# Notebook: editing a nanobody against an UrcA family protein

Target: an UrcA family protein from Alphaproteobacteria (the sequence may be one domain of it).

Target sequence: MLVAAAVATSAVETWTAGDDGLTQRFAEDLRLATAAMTGPPLRATIAQIEPTSGGKWITTVTFRRAGRDIYVARCTRKERDLPQCAQRAAAAAERLLRKVR

Starting nanobody, numbered sequentially along the chain: QVQLVESGGGLVQPGGSLRLSCAASGFTISNALMGWYRQAPGKQRELVARFVIGIFTEYADSVKGRFTISGDNAKNTVYLQMNSLKPEDTAVYYCNALVLGGSGSGRVDEYWGQGTQVTVSS

Predicted starting complex, target first:
Amino acid sequence: MLVAAAVATSAVETWTAGDDGLTQRFAEDLRLATAAMTGPPLRATIAQIEPTSGGKWITTVTFRRAGRDIYVARCTRKERDLPQCAQRAAAAAERLLRKVR
Amino acid sequence: QVQLVESGGGLVQPGGSLRLSCAASGFTISNALMGWYRQAPGKQRELVARFVIGIFTEYADSVKGRFTISGDNAKNTVYLQMNSLKPEDTAVYYCNALVLGGSGSGRVDEYWGQGTQVTVSS
Repeated sequence: MLVAAAVATSAVETWTAGDDGLTQRFAEDLRLATAAMTGPPLRATIAQIEPTSGGKWITTVTFRRAGRDIYVARCTRKERDLPQCAQRAAAAAERLLRKVR
Repeated sequence: QVQLVESGGGLVQPGGSLRLSCAASGFTISNALMGWYRQAPGKQRELVARFVIGIFTEYADSVKGRFTISGDNAKNTVYLQMNSLKPEDTAVYYCNALVLGGSGSGRVDEYWGQGTQVTVSS
């Protein structure tokens, strides 16, 4: 069936500092994992994903609200497990959106 | 053009099983937050299950252990396997997709199917 699109805005606005494929894919994964979240606006800035000497990659997501950095999510995984880092960052975003409880 | 086409609803006795399908076109299900919602008469629409393939899956407490959401990327189709059905599962079930609308903005485009009726009755 044909369905009409509705435009919505997630509470989480993502920005990326890297234009490489790993960072862009991670940003997409995080945007999708946070797409349904509601609450006060939260900005997530994604640093370019960095390699380690041990064959793993470091993801760094800085969450901001009202112009202040309020949390930094870091995660180190092999490339194939970077989606787990997106899940962890999304879980952090959810907690930050619910912090007043 | 985005389309979501649900199928698989019907009448089933308590304890029975059904599998719902949601065939998607116009986007790739691996690049969307896909979900099933339901609405019983006189009640608000509620989340049943949703997932981003390879990232996370979420279920309503009332269906955990009985319902399973899954996807087939080759068919671009999402499923809801419903086991141990109860009369309180009676509702119209809707497929939902949240597709990214643009980079960095938090914008998403939301799509709904037309719904498929599930009736659990002795």

All structures and all effects on binding reported here were computed, not measured in an experiment.

## 1. Arg50→Met and Tyr111→His

The first mutant changed the starting design, which served as the reference, at Arg50 in CDR2 and Tyr111 in CDR3. The predicted effect of the pair on binding was strongly negative, so the reference stayed as it was. In the reference, binder Arg50 only grazed target Ala36, while binder Tyr111 lay against target Val3 and Ala5. With both edits, the model gave no dependable placement. Histidine is smaller and more polar than tyrosine, which may suit this nonpolar spot less, but the two edits were not separated.

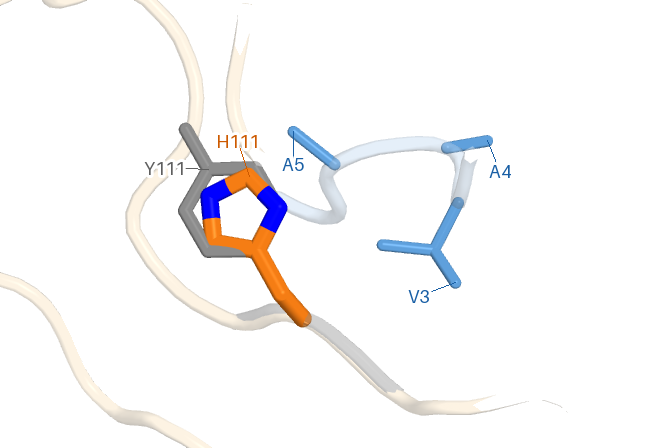
Close-up of Tyr111→His laid onto the earlier design's pose, with the old side chain in gray, the new one in orange and target Val3, Ala4 and Ala5 in blue. Dashes in these pictures mark polar contacts in a single prediction; the text follows the consensus of the predictions, so the two can differ.

## 2. Gly106→Ala and Tyr111→Gln

This mutant carried two CDR3 edits, Gly106→Ala and Tyr111→Gln. With them introduced, the prediction was much looser binding, and the reference was kept. Binder Gly106 had paired backbone to backbone with target Ser10, and binder Tyr111 had covered target Val3 and Ala5. Neither contact could be traced in the mutant, whose pose was unreliable. Alanine adds bulk where glycine had no side chain, and glutamine gives up the aromatic ring; either could have contributed.

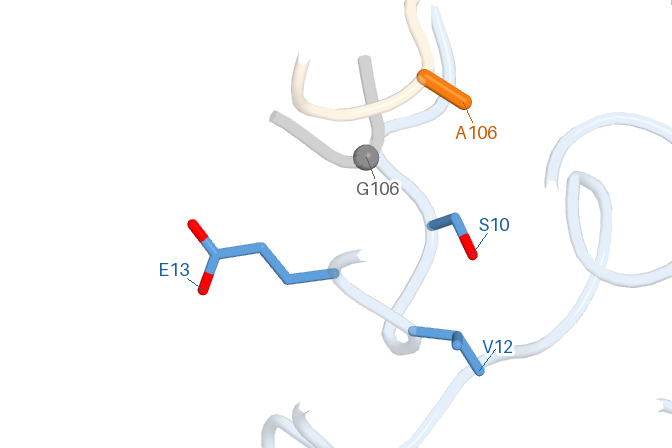
Close-up of Gly106→Ala, with target Ser10, Val12 and Glu13.

## 3. Glu110→Tyr

A single CDR3 edit was tried here, Glu110→Tyr. My read on it: probably a large loss in predicted affinity, and the reference did not change. Binder Glu110 had met target Ala6 through a hydrogen bond between the two backbones, not through its acidic side chain. The mutant's interface was not modelled with confidence. One inference is that the large aromatic ring was hard to fit beside this strand of the target.

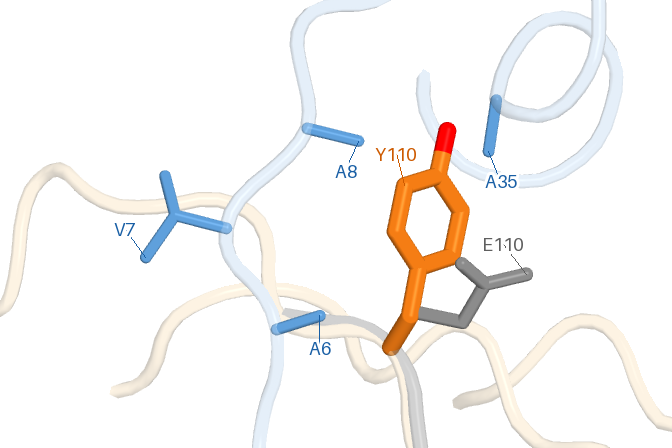
Close-up of Glu110→Tyr laid onto the earlier design's pose, with target Ala6, Val7, Ala8 and Ala35.

## 4. Gly104→Trp and Arg107→Gln

Both edits, Gly104→Trp and Arg107→Gln, fell in CDR3. Against the target, this mutant was predicted to perform far worse than the reference, which was retained. Binder Gly104 had come lightly near target Glu13, Thr14 and Arg31, and binder Arg107 had rested on target Val7. No trustworthy arrangement came back for the mutant. Tryptophan's bulk, placed where there had been no side chain, is a plausible source of trouble, though the change at 107 was never tested apart from it.

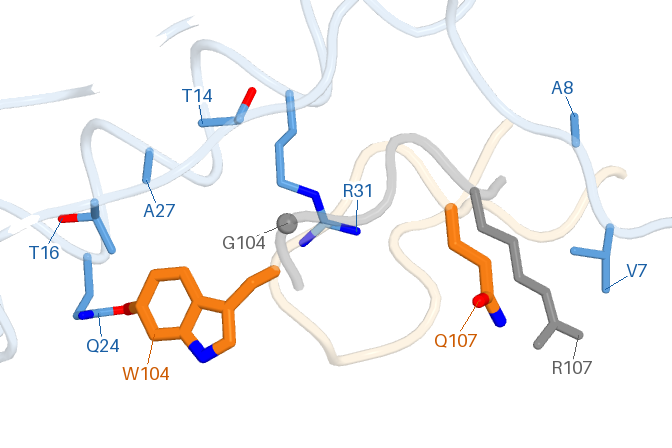
Close-up of Gly104→Trp and Arg107→Gln, with target Val7, Ala8, Thr14, Thr16, Gln24, Ala27 and Arg31.

## 5. Leu98→Pro

This mutant changed only Leu98, near the start of CDR3, to proline. Its engagement with the target was predicted to fade severely, and the reference stood. Binder Leu98 had sat against target Ala35 and Ala36, a small nonpolar patch. The model could not place the proline version reliably. Proline is also nonpolar, so the likelier problem is its rigid ring, which limits the shapes a loop can take.

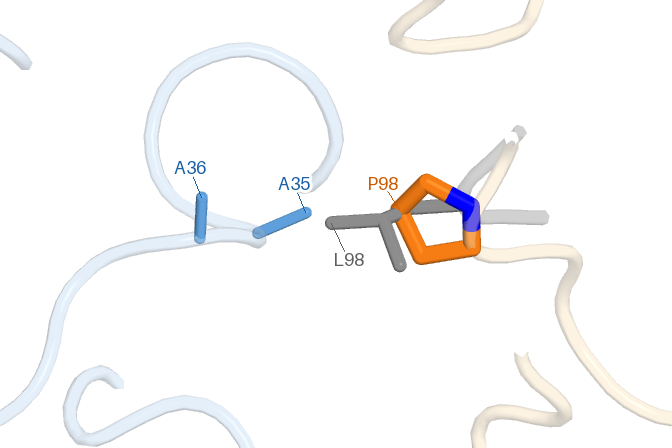
Close-up of Leu98→Pro laid onto the earlier design's pose, with target Ala35 and Ala36.

## 6. Ala32→Pro, Glu110→Leu and Tyr111→Ser

Three edits were made together: Ala32→Pro in CDR1, and Glu110→Leu and Tyr111→Ser in CDR3. The predicted effect on binding was strongly negative, leaving the reference in place. Binder Ala32 had made only slight contact with target Leu32. Binder Glu110 had supplied the backbone hydrogen bond to target Ala6, and binder Tyr111 the contact with target Val3 and Ala5. The mutant's pose was too uncertain to read. Serine cannot cover the surface that tyrosine did, but the blame cannot be divided among the three.

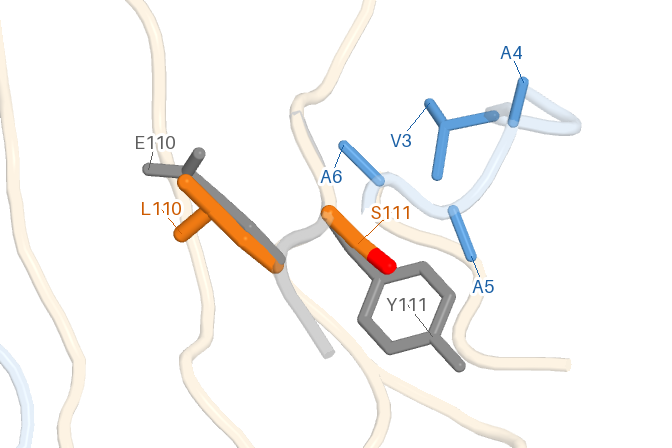
Close-up of Glu110→Leu and Tyr111→Ser laid onto the earlier design's pose, with target Val3, Ala4, Ala5 and Ala6.

## 7. Ser30→Asn and Gly104→Lys

This mutant paired Ser30→Asn in CDR1 with Gly104→Lys in CDR3. With both introduced, the prediction was tighter binding, and both edits were carried forward into a new reference. Binder residue 30 touched target Arg25 and Leu32 lightly before and after. At 104, the slight contacts with target Glu13 and Thr14 disappeared, and only a light one with target Arg31 remained. These contacts do not explain the gain, and the edits were not tested separately.

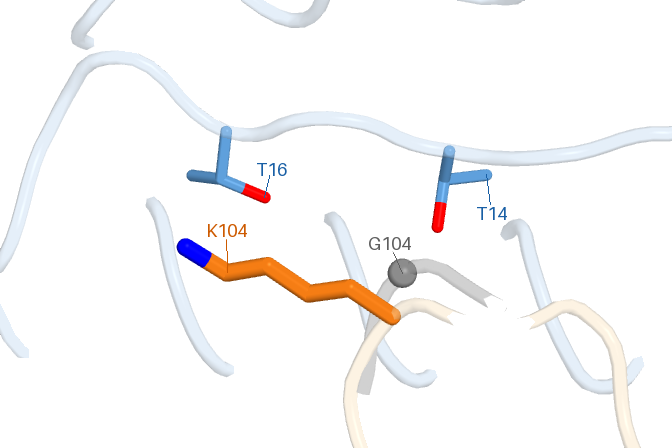
Close-up of Gly104→Lys, with target Thr14 and Thr16.

## 8. Val52→Asp

Here the edit was Val52→Asp, in CDR2. My read on it: probably a large loss in predicted affinity, with no change to the reference. Binder Val52 had been in nonpolar contact with target Leu32. With aspartate, the modelled interface was no longer dependable. The simplest inference is that a negative charge was a poor partner for leucine's greasy side chain.

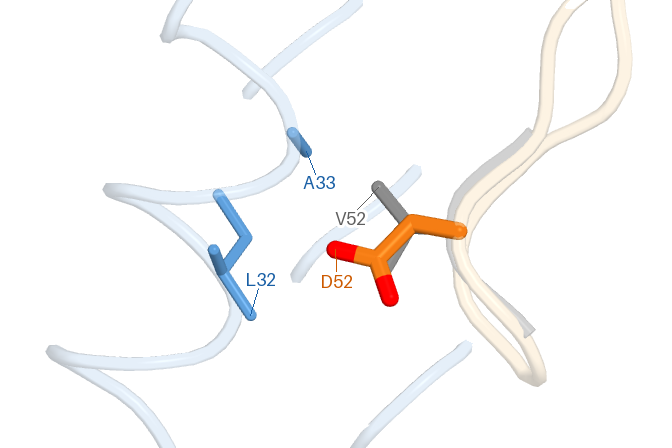
Close-up of Val52→Asp laid onto the earlier design's pose, with target Leu32 and Ala33.

## 9. Lys104→Pro and Val108→Pro

Two prolines went into CDR3, at Lys104 (gained in mutant 7) and Val108. Against the target, the mutant was predicted to perform far worse than the reference, so neither was kept. Binder Lys104 had only skimmed target Arg31. Binder Val108 had done more, pairing backbone to backbone with target Ala8 and setting its side chain against Ala8 and Ala35. The mutant yielded no pose worth interpreting. Proline lacks the backbone N–H that other residues have, which may have upset the strand-like pairing at 108.

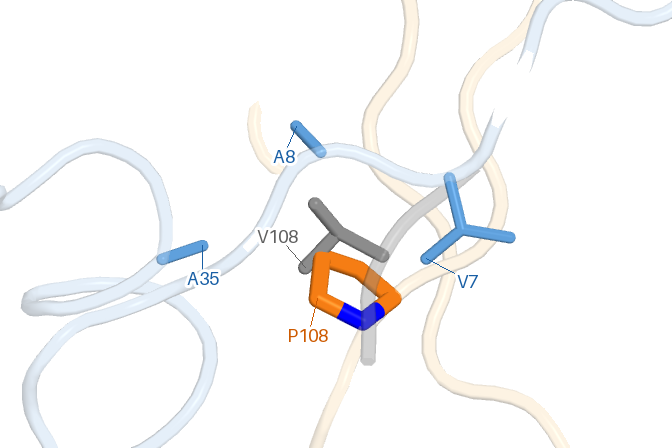
Close-up of Val108→Pro, with target Val7, Ala8 and Ala35.

## 10. Phe56→Val

This mutant replaced Phe56 in CDR2 with valine. Its engagement with the target was predicted to intensify, and Val56 joined the reference. Binder residue 56 kept its contacts with target Ala33 and Gln87 despite the smaller side chain. Nearby, binder Ile55 gained contact with target Ala86, while binder Val108 lost its contact with target Ala35. Perhaps the more compact valine let the neighboring loop settle better against the helices.

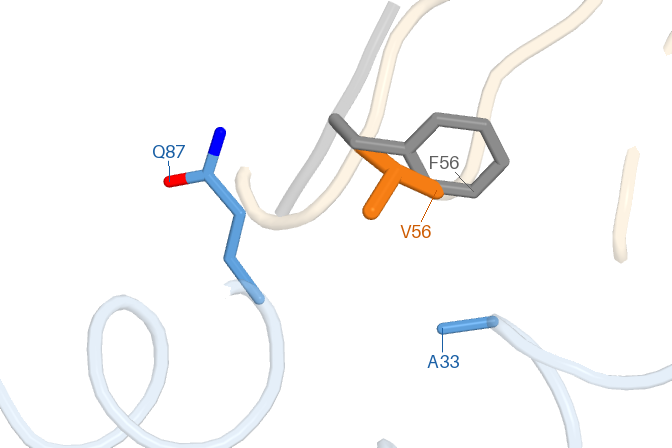
Close-up of Phe56→Val, with target Ala33 and Gln87.

## 11. Glu58→Asp

The edit was Glu58→Asp, at the far end of CDR2. The predicted effect on binding was neutral, and the reference was left alone. Neither the glutamate nor the aspartate made lasting contact with the target. Both carry a negative charge and differ only in length, so a flat result is what one would expect for a position away from the interface.

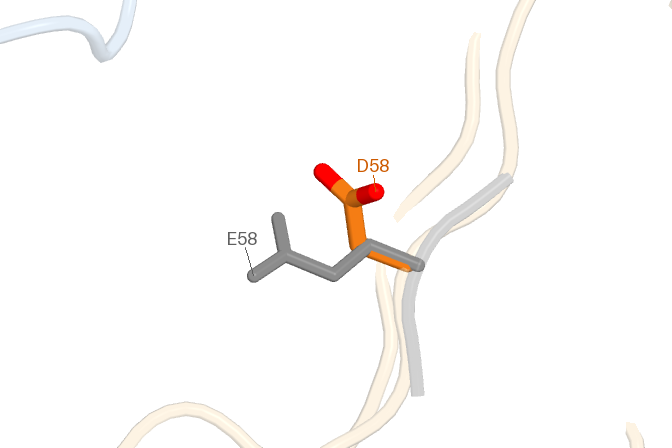
Close-up of Glu58→Asp, with no target residue close enough to be drawn.

## 12. Leu100→Val and Gly101→Leu

Neighboring CDR3 residues were changed together: Leu100→Val and Gly101→Leu. With both introduced, the prediction was much looser binding, and the reference held. Binder Leu100 had covered target Glu28, Arg31 and Leu32; valine kept the last two but lost Glu28. Binder residue 101 gave up a faint contact with target Arg31. The shorter valine probably filled less of the space at 100, though the leucine at 101 may have added to the loss.

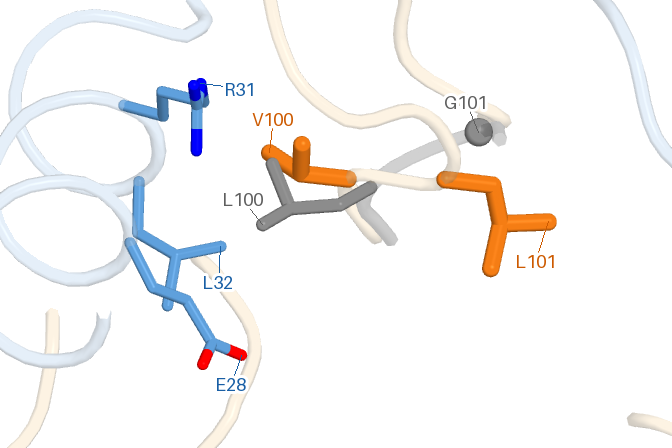
Close-up of Leu100→Val and Gly101→Leu, with target Glu28, Arg31 and Leu32.

## 13. Ser105→Asn and Val108→Met

This CDR3 mutant combined Ser105→Asn with Val108→Met. My read on it: probably no real difference in predicted affinity, so the reference was unchanged. Binder Ser105 had used its side chain to hydrogen-bond the backbone of target Thr14; asparagine merely brushed target Glu13. Met108 kept the backbone pairing with target Ala8 and reached target Arg31, Leu32 and Ala35, but binder Leu98 lost target Ala36. The long, flexible methionine may have traded some contacts for others.

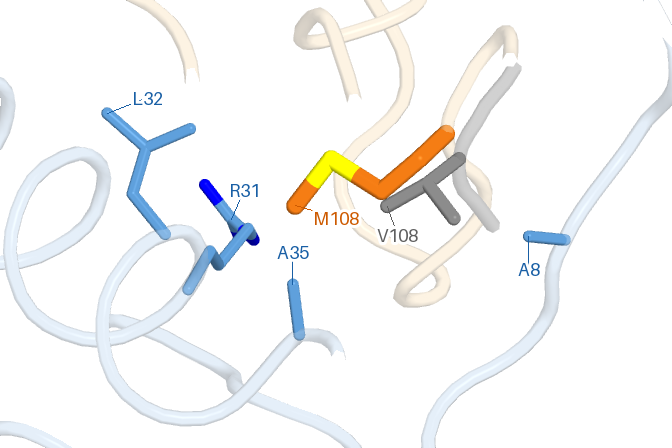
Close-up of Val108→Met, with target Ala8, Arg31, Leu32 and Ala35.

## 14. Leu100→Val, Gly106→Asp and Arg107→Tyr

Three CDR3 residues changed at once: Leu100→Val, Gly106→Asp and Arg107→Tyr. Against the target, the mutant was predicted to perform far worse than the reference, which stayed. In the reference, binder Leu100 covered target Glu28, Arg31 and Leu32, binder Gly106 shared a backbone hydrogen bond with target Ser10, and binder Arg107 leaned on target Val7. None of this could be followed in the mutant's uncertain pose. Aspartate put a charged side chain where glycine had none, a possible but unisolated cause.

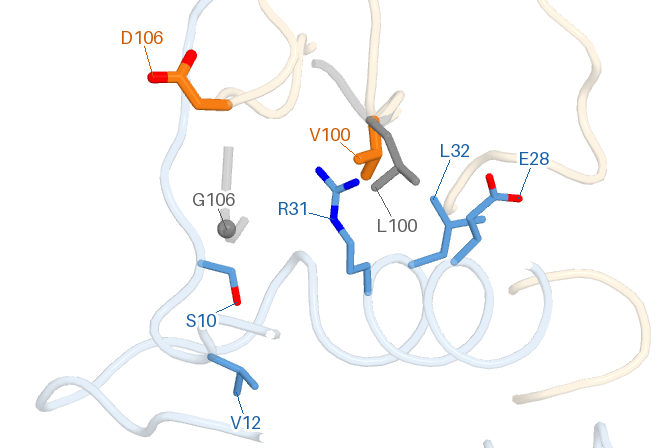
Close-up of Gly106→Asp and Leu100→Val laid onto the earlier design's pose, with target Ser10, Val12, Glu28, Arg31 and Leu32.

## 15. Ser105→Asn

Ser105→Asn was now tested by itself. The mutant's engagement with the target was predicted to remain steady, and the reference kept its serine. The side-chain hydrogen bond from binder Ser105 to the backbone of target Thr14 was lost, and asparagine found no lasting contact in its place. The inference is that this hydrogen bond contributed little to the predicted binding.

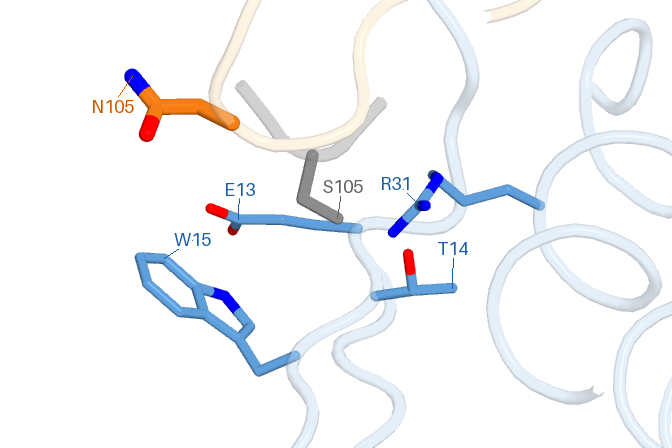
Close-up of Ser105→Asn, with target Glu13, Thr14, Trp15 and Arg31.

## 16. Leu100→Ile

Leu100→Ile was a single edit in CDR3. Its predicted effect on binding was negative, and the reference retained leucine. Isoleucine still touched target Arg31 and Leu32 but lost target Glu28, just as valine had at this position. Since isoleucine is as nonpolar as leucine and equal in size, the shape of the side chain probably mattered here.

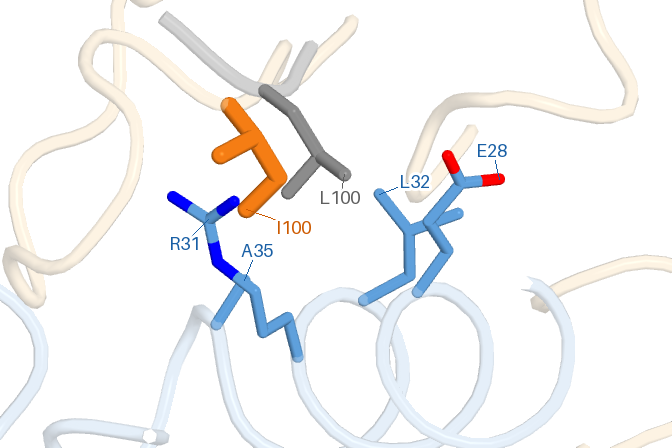
Close-up of Leu100→Ile, with target Glu28, Arg31, Leu32 and Ala35.

## 17. Gly101→Asn, Ser105→Lys and Glu110→Val

This mutant joined three CDR3 edits: Gly101→Asn, Ser105→Lys and Glu110→Val. With all three introduced, the prediction was tighter binding, and all were carried forward. Binder residue 101 lost its faint touch on target Arg31. Lys105 gave up the hydrogen bond to target Thr14 for light contacts with target Thr9 and Glu13. Val110 kept the backbone bond to target Ala6 and added side-chain contact with target Ala6, Val7 and Ala8. Nonpolar valine suits that surface and may have helped, but no edit was isolated.

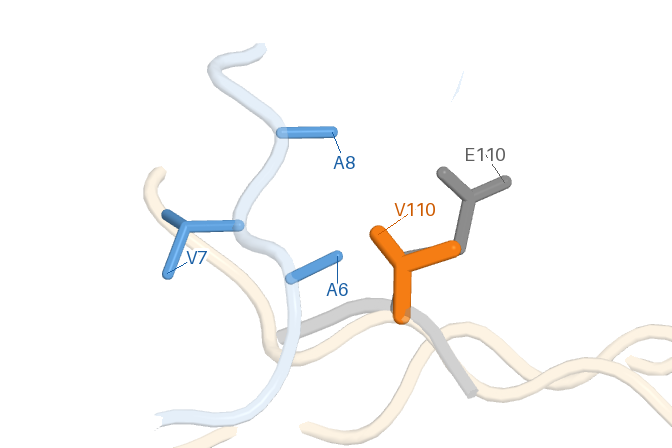
Close-up of Glu110→Val, with target Ala6, Val7 and Ala8.

## The final design

The last mutant was the best design overall, with predicted binding far stronger than the start's. It carried Ser30→Asn, Phe56→Val, Gly101→Asn, Gly104→Lys, Ser105→Lys and Glu110→Val.

Final sequence: QVQLVESGGGLVQPGGSLRLSCAASGFTINNALMGWYRQAPGKQRELVARFVIGIVTEYADSVKGRFTISGDNAKNTVYLQMNSLKPEDTAVYYCNALVLNGSKKGRVDVYWGQGTQVTVSS

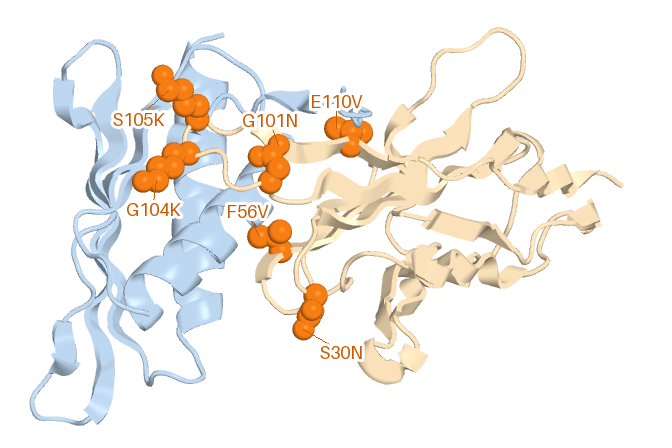
The whole final complex, with the target in pale blue, the binder in pale orange and the side chains that differ from the start as orange spheres.

## What this target wants from a binder

The predictions favor a nonpolar surface against the target's helices. Binder position 100 wants leucine: isoleucine alone weakened predicted binding, and valine appeared only in poor combinations. Position 52 should stay nonpolar, since aspartate was strongly unfavorable. Position 98 suits leucine and not proline. At 56, compact valine was preferred to phenylalanine. Ile55, which touched target Asp29, Ala86 and Gln87, and Asn31, which hydrogen-bonded target Arg25, were never varied, so their importance is only suggested.

Along the target strand, binder residues 106, 108 and 110 supply backbone hydrogen bonds to Ser10, Ala8 and Ala6. Glycine looks safest at 106 and tyrosine at 111, though their replacements were always tested in combination. Position 108 tolerated methionine alongside another edit, while proline there came with a large predicted loss. At 110, tyrosine is best avoided; valine came with a gain, but in company.

Near target Glu13, lysines at 104 and 105 appeared in improved mutants, and their positive charge may help, though neither was isolated. In the final model, Lys104 also lay against target Trp15. The main things to avoid are charge against Leu32, proline at 98 and a bulky aromatic at 110.